Scientist: A tyrosine sits on a strand of our target, the bacterial glycine cleavage system H protein, in a site it shares with acidic side chains and valines.

The target sequence is MARDPSTLRYAETHEWVDVQEEGGDKFATIGISAFAVEQLNDLVYMDLPEVGRTLEVGEEFGEVESVKAVSPLYSPVAGEVVAVHTDLPDNLDNLNDDAFDFGWILKVKLSADLPETLMDFAAYQKQCSEAG

The starting minibinder, 82 residues long, is SILLSEAELRRIENIDPPSPKVRRVLRLYRAVRELYLGLSPGDVEQIANIRERLERAYRKLMRAYREAQEAAARARRARRHV

The two are predicted to dock like this:
């Protein structure tokens, strides 16, 4: 039931990706890592895209804000937004305890393979430890 | 003025019907407004930075509020048609 962070792919900008197949189509569920939630601290606002929007890899689709900082959200994948987590912006404090299950932000129907630049968990952990 | 009064904030907060987007952006605006109002006059560089954040939050709030007002007006017209 719980999403295992060690099985996910990660962008340098801290978005995680969980890929699933359903009926011959590939979908990506996307959120931000627990590391990112900790670095931002005290999130107060999150902007979500509209369902039906087409995203390119690296495209800004939303943002999160704390009192002291604003962080854009970038798509780690290409495809069409098929679902967004409408309850999440009103429950941002839950991200502190659950960035990987409750913390899902959107689901994208993939139009292309995942970028080769996405990291596995070990590579991502190394980035986080070197950044600080 | 990007520094809204409490009366103005209550009017926006009390939009009918309620707008989840207005509520979310208002929460952001209030947080930044409180940070701005808590600065001392000697915090010159911090004042400029936080004022920019307040202006950005203000523009988000006014856009969300305008959109909610327009949606409410459309809903009222539809209801009159019985």
């Amino acid at each position: 039931m719980a999403r295992d962070p060690s099985t996910l792919r990660y962008a340098e900008t801290h978005e995680w990706v969980d890929v699933q197949e359903e009926g011959g189509d590939k979908f990506a569920t996307i959120g931000i890592s627990a590391f990112a939630v900790e670095q931002l601290n005290d999130l107060v606002y999150m902007d979500l895209p509209e369902v039906g929007r087409t995203l390119e890899v690296g495209e800004e689709f939303g943002e999160v804000e704390s009192v002291k900082a604003v962080s854009p959200l970038y798509s780690p994948v290409a495809g069409e937004v098929v679902a967004v987590h409408t309850d999440l912006p009103d429950n941002l404090d839950n991200l502190n305890d659950d960035a990987f299950d409750f913390g899902w932000i959107l689901k994208v129907k993939l139009s292309a393979d995942l970028p080769e630049t996405l990291m596995d968990f070990a590579a991502y952990q190394k980035q986080c430890s070197e950044a600080g | 003025s990007i520094l809204l009064s409490e009366a103005e904030l209550r009017r926006i907060e009390n939009i009918d019907p309620p707008s989840p987007k207005v509520r979310r952006v208002l929460r952001l605006y209030r947080a930044v407004r409180e940070l701005y109002l808590g600065l001392s006059p000697g915090d010159v560089e911090q004042i400029a930075n936080i004022r920019e954040r307040l202006e950005r939050a203000y523009r988000k709030l006014m856009r969300a509020y305008r959109e909610a007002q327009e949606a409410a007006a459309r809903a009222r017209r539809a209801r009159r048609h019985v």

How should I read comparisons between its variants?

Colleague: The structures and outcomes are all predictions, so experiments might show different effects on binding. Each variant is compared with the template, the best design so far.

Scientist: What does Asn49Phe do on the binder's third helix?

Colleague: It ranks better and becomes the template. The starting design has no reliable placement on the target, so the asparagine's contacts are unknown. The new ring rests against target Lys68, and probably suits the hydrocarbon stretch below that lysine's charged tip.

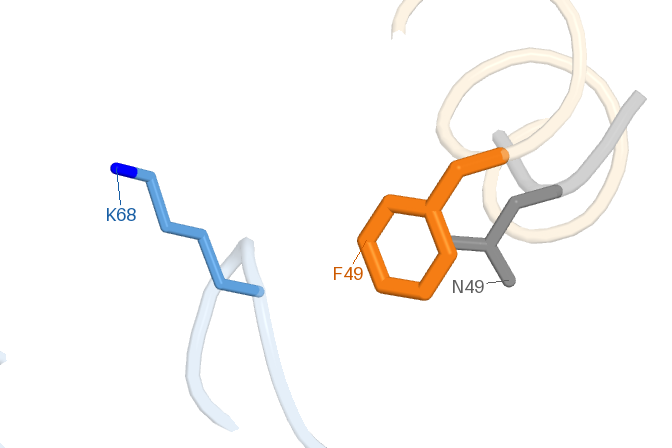
Asn49Phe beside target Lys68, with the old side chain gray, the new one orange and the target's residues blue. The close-ups each come from a single predicted structure, whose polar contacts are dashed; a bond that most other predictions lack is treated as absent in the text.

Scientist: And Lys60Arg, farther along that helix?

Colleague: That ranks far worse, so lysine stays. It lies against the target's tyrosine, Tyr45, and forms salt bridges with target Glu63 and Glu65. With arginine, the binder cannot be placed with confidence. The charge is unchanged, which suggests that the broader end group fits poorly.

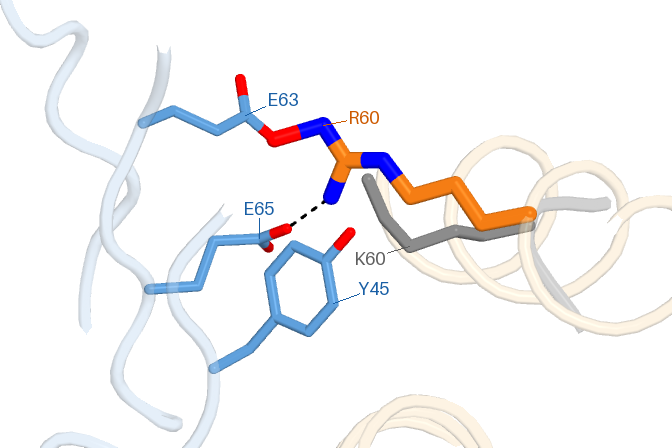
Lys60Arg with target Tyr45, Glu63 and Glu65.

Scientist: How does Arg24Trp fare, on the second helix?

Colleague: This variant ranks better and is carried forward. Both side chains touch target Tyr45 and Pro89, while a salt bridge to target Asp90 gives way to a hydrogen bond. Binder Lys21 also gains a salt bridge with target Asp47. Tryptophan may help by offering a broad face for packing while still donating a hydrogen bond.

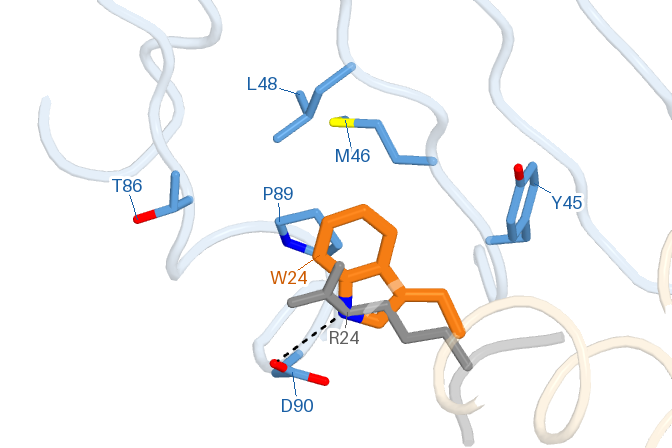
Arg24Trp among target residues including Tyr45, Pro89 and Asp90.

Scientist: What about Val25Phe, next door?

Colleague: It ranks far worse, and the template keeps valine. That compact side chain sits against target Tyr45, whereas the phenylalanine variant has no dependable pose. There may be too little room for a ring.

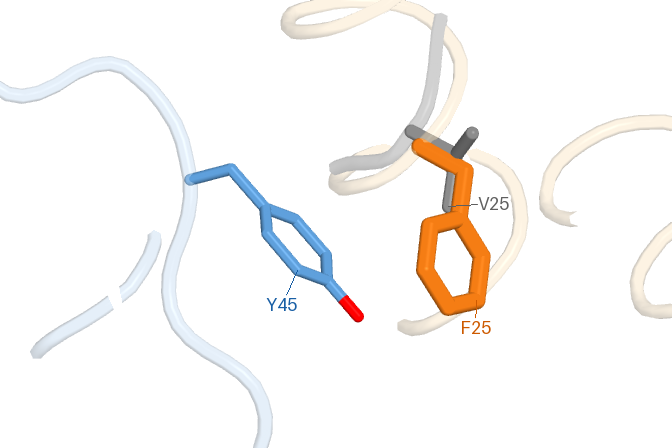
Val25Phe beside target Tyr45.

Scientist: Back on the third helix, what comes of Arg53His?

Colleague: The swap ranks worse and is dropped. Arginine pairs with target Glu65 and hydrogen bonds to the backbone of the target loop at Ser66 and Val67. Histidine touches target Val70 instead, and binder Val32 loses contact with Val67. Being shorter and mostly neutral, histidine seems ill suited to serving both the acid and the loop.

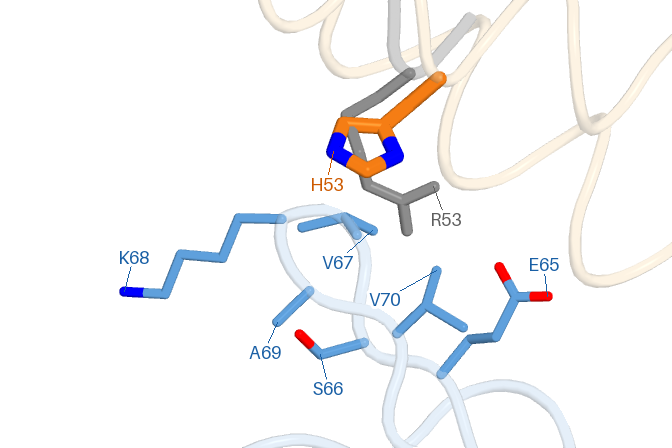
Arg53His with the target segment from Glu65 to Val70.

Scientist: And Arg53Leu?

Colleague: Leucine ranks far worse, so arginine remains. No trustworthy pose emerges to inspect, but a hydrocarbon side chain cannot supply arginine's salt bridge or hydrogen bonds, which is a likely reason.

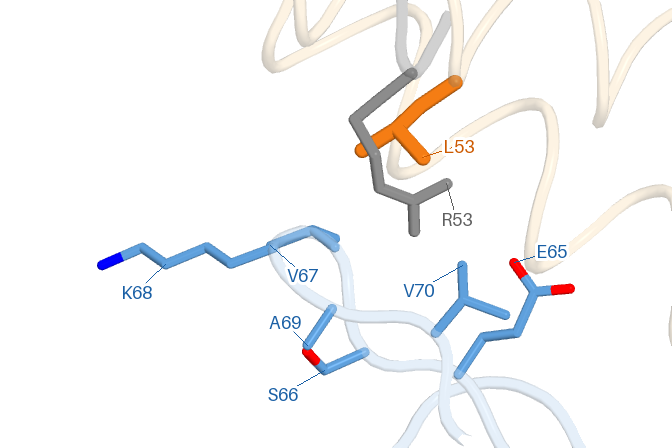
Arg53Leu with target residues Glu65 through Val70.

Scientist: Where does Leu35Tyr land, on the second helix?

Colleague: It ranks far better and gives us a new template. Leucine reaches only target Val67. Tyrosine keeps that contact, extends over target Lys68 and hydrogen bonds to it, while binder Ala31 comes against target Val44. The ring plausibly covers the loop more fully, though this swap alone cannot separate packing from hydrogen bonding.

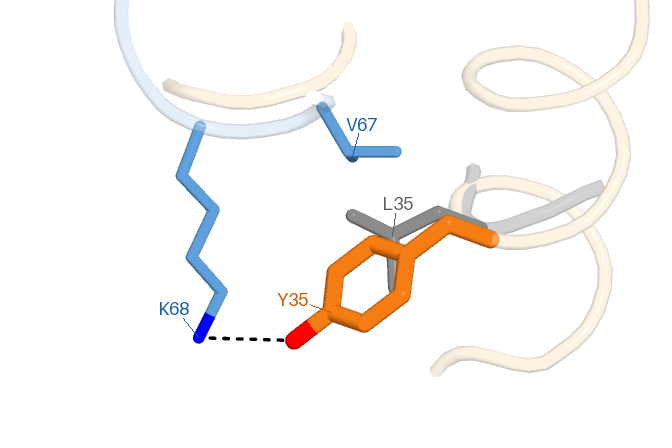
Leu35Tyr beside target Val67 and Lys68.

Scientist: What happens with Arg56Trp, on the third helix?

Colleague: It ranks about the same, leaving the template as it is. Arginine makes salt bridges with target Glu63 and Glu65 and touches target Val70. Tryptophan instead leans on Glu65 and hydrogen bonds to it. Either those contacts compensate, or the original ones contribute little.

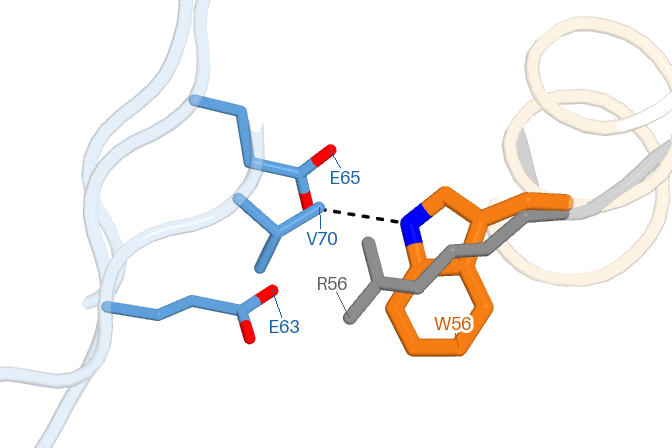
Arg56Trp with target Glu63, Glu65 and Val70.

Scientist: And Ile50Phe, on the same helix?

Colleague: The ranking hardly moves, and isoleucine stays. It only grazes target Val67 and Lys68, and phenylalanine meets them more fully. However, binder Tyr35 loses its hydrogen bond to Lys68, binder Phe49 comes off that lysine, and binder Ala31 leaves target Val44. The gains and losses may cancel.

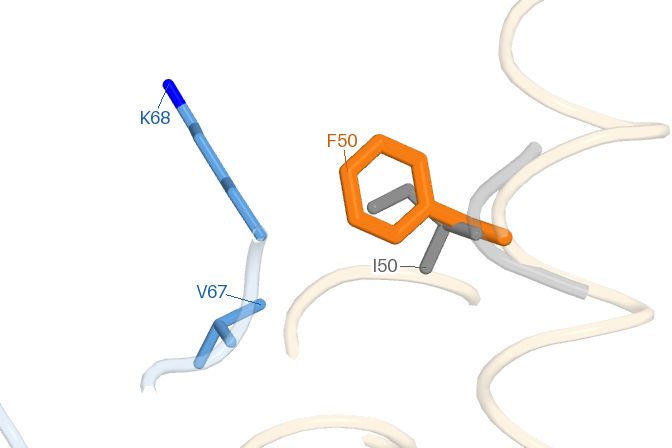
Ile50Phe beside target Val67 and Lys68.

Scientist: How about Leu28Arg, in the middle of the second helix?

Colleague: That variant ranks far worse and is set aside. Leucine nestles against target Tyr45 and Glu65. Arginine keeps the tyrosine contact and forms a salt bridge with Glu65, but binder Arg56 loses its own bridge there and its contact with target Val70. Binder Tyr35 also loses its hydrogen bond, although binder Arg53 gains packing against target Val67. Perhaps another positive charge crowds this spot, or is costly to bury.

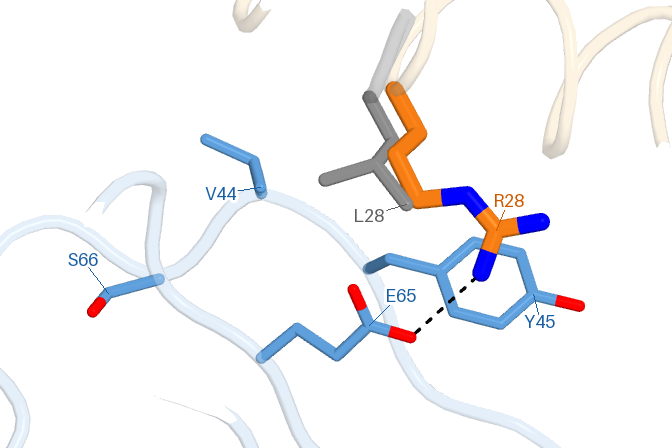
Leu28Arg among target Val44, Tyr45, Glu65 and Ser66.

Scientist: What does Arg53Lys do on the third helix?

Colleague: It ranks about level with the template, which keeps arginine. Lysine preserves the salt bridge to target Glu65 and the backbone bonds to target Ser66 and Val67. It adds a backbone bond to target Ala69 and packing on target Val67 and Lys68, while binder Trp24 reaches target Leu48. Set beside histidine and leucine, this suggests that a long, positive hydrogen bond donor is what counts.

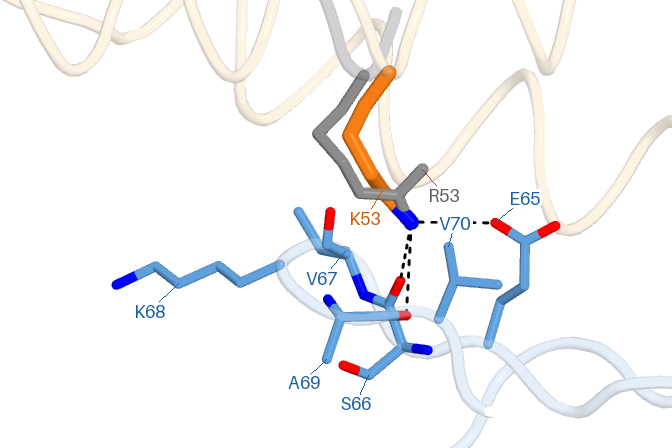
Arg53Lys alongside target Glu65 through Val70.

Scientist: And Arg56Lys, a turn along?

Colleague: There is no real change in rank, and the swap is not kept. Lysine holds no lasting contact with the target, giving up arginine's salt bridges and packing. Together with the tryptophan result, that implies those contacts are dispensable.

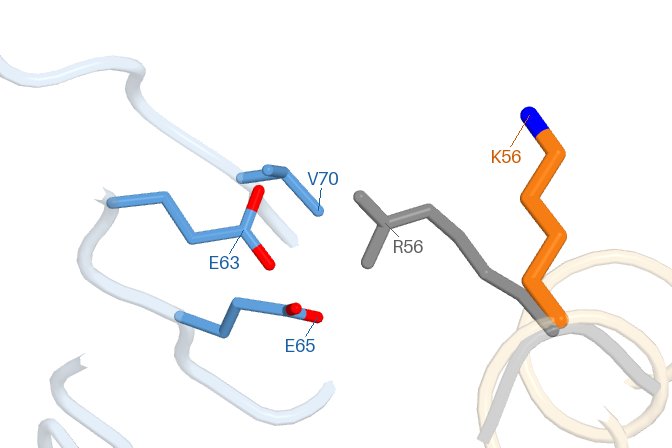
Arg56Lys with target Glu63, Glu65 and Val70.

Scientist: On the second helix, how does Tyr35Met compare?

Colleague: Methionine ranks worse, so tyrosine stays. Like the earlier leucine, it touches target Val67 without engaging target Lys68, and binder Ala31 parts from target Val44. A flexible chain apparently covers this loop less well than a ring.

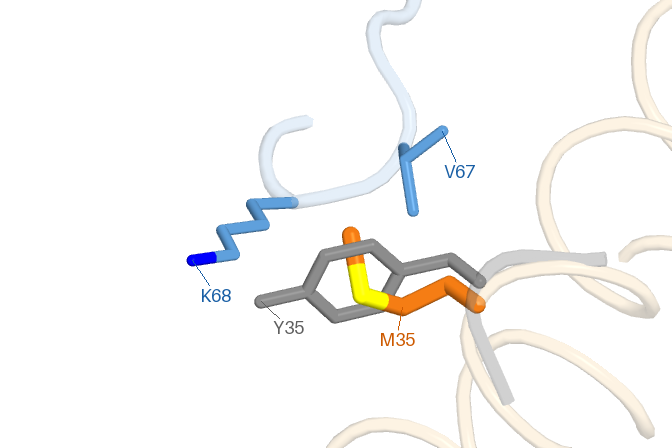
Tyr35Met beside target Val67 and Lys68.

Scientist: What about Gln69Pro, later in the third helix?

Colleague: It ranks much the same and is not adopted. Neither residue keeps in touch with the target, though binder Trp24 picks up target Leu48. Proline usually disturbs a helix, and the contacts don't explain why it is tolerated here.

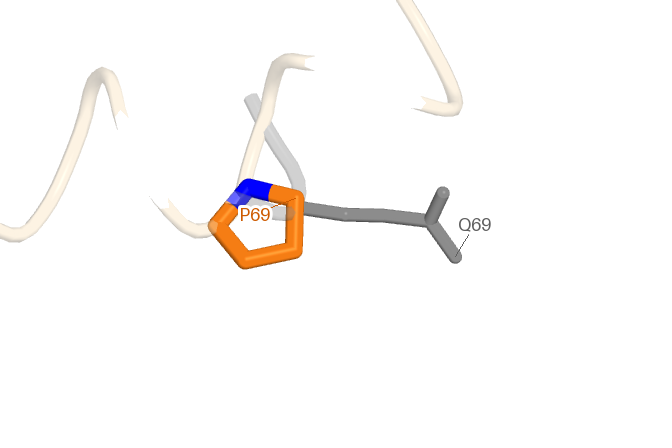
Gln69Pro, with the old binder laid onto the new pose and no target residue close enough to draw.

Scientist: And Trp24Val, on the second helix?

Colleague: This one ranks far worse, and tryptophan is retained. Valine still touches target Tyr45 and Pro89, but the hydrogen bond to target Asp90 disappears, as does binder Ala31's contact with target Val44. Arginine and tryptophan both reach Asp90, so size and a donor group may each matter.

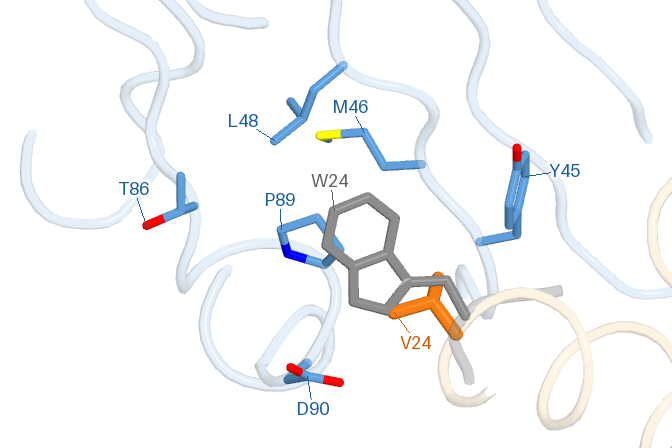
Trp24Val among target residues including Tyr45, Pro89 and Asp90.

Scientist: Where does Ala31Met fall, on that same helix?

Colleague: It ranks worse, so alanine remains. Both residues meet target Val44, and binder Arg27 gains a hydrogen bond to that valine's backbone. These contacts don't account for the drop, though extra bulk could hinder a close approach.

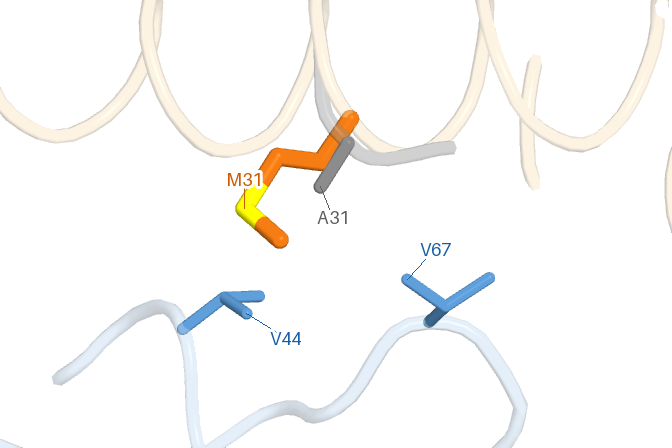
Ala31Met with target Val44 and Val67.

Scientist: What comes of Ile47Val, on the third helix?

Colleague: The variant ranks about even, and the template is unchanged. Neither side chain makes a persistent target contact, so trimming it probably leaves the interface alone.

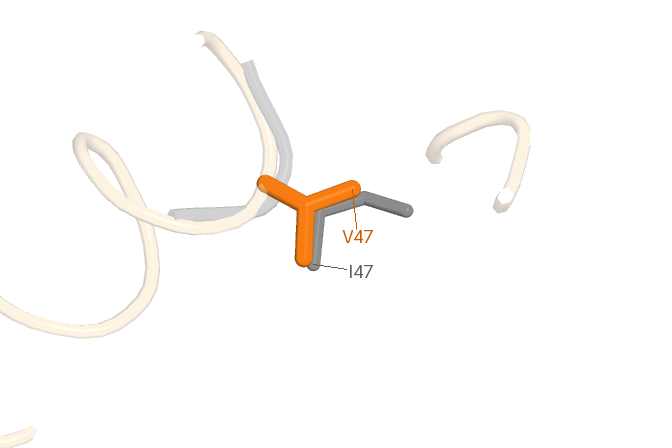
Ile47Val, with no target residue near enough to draw.

Scientist: And Tyr35Phe, on the second helix?

Colleague: Phenylalanine ranks about the same, and tyrosine stays. The ring still lies against target Val67 and Lys68, without the hydrogen bond. Given the leucine and methionine results, aromatic packing looks more important than the hydroxyl.

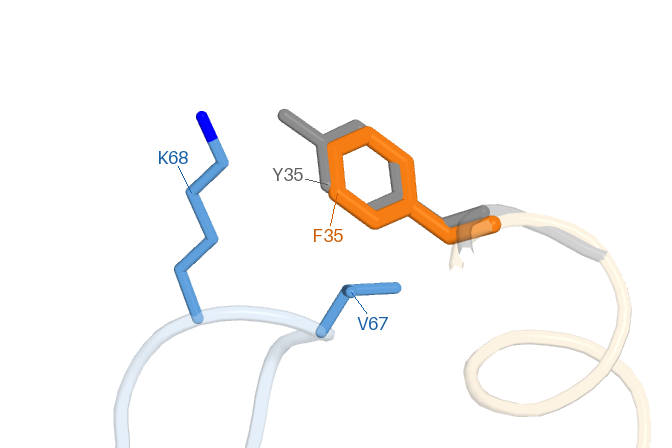
Tyr35Phe beside target Val67 and Lys68.

Scientist: Which design comes out best overall?

Colleague: The one carrying Arg24Trp+Leu35Tyr+Asn49Phe. It ranks far better than the start, and its interface is predicted with confidence.

Its sequence is SILLSEAELRRIENIDPPSPKVRWVLRLYRAVREYYLGLSPGDVEQIAFIRERLERAYRKLMRAYREAQEAAARARRARRHV

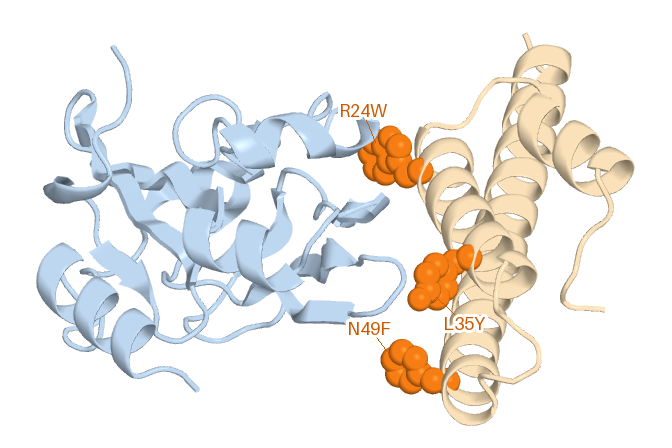
The whole final complex, with the target pale blue, the binder pale orange and the side chains changed by Arg24Trp+Leu35Tyr+Asn49Phe as orange spheres.

Scientist: So what does this target want from a binder?

Colleague: The predictions favor aromatic side chains flanking a set of positive charges. Binder Trp24 covers target Tyr45 and Pro89 while bonding to Asp90. At the target's Val67 and Lys68 loop, they favor tyrosine or phenylalanine at binder position 35 and phenylalanine at 49. Facing the target's glutamates, they favor lysine at binder position 60 and arginine or lysine at 53, whereas 56 is more forgiving. Binder Lys21, Arg23 and Arg27 add modelled salt bridges, though no swap tests them.

They also favor keeping binder Val25, Leu28 and Ala31. The changes to avoid are extra bulk at 25 or 31, arginine at 28 or 60, a small residue at 24, and losing the ring at 35 or the charge at 53.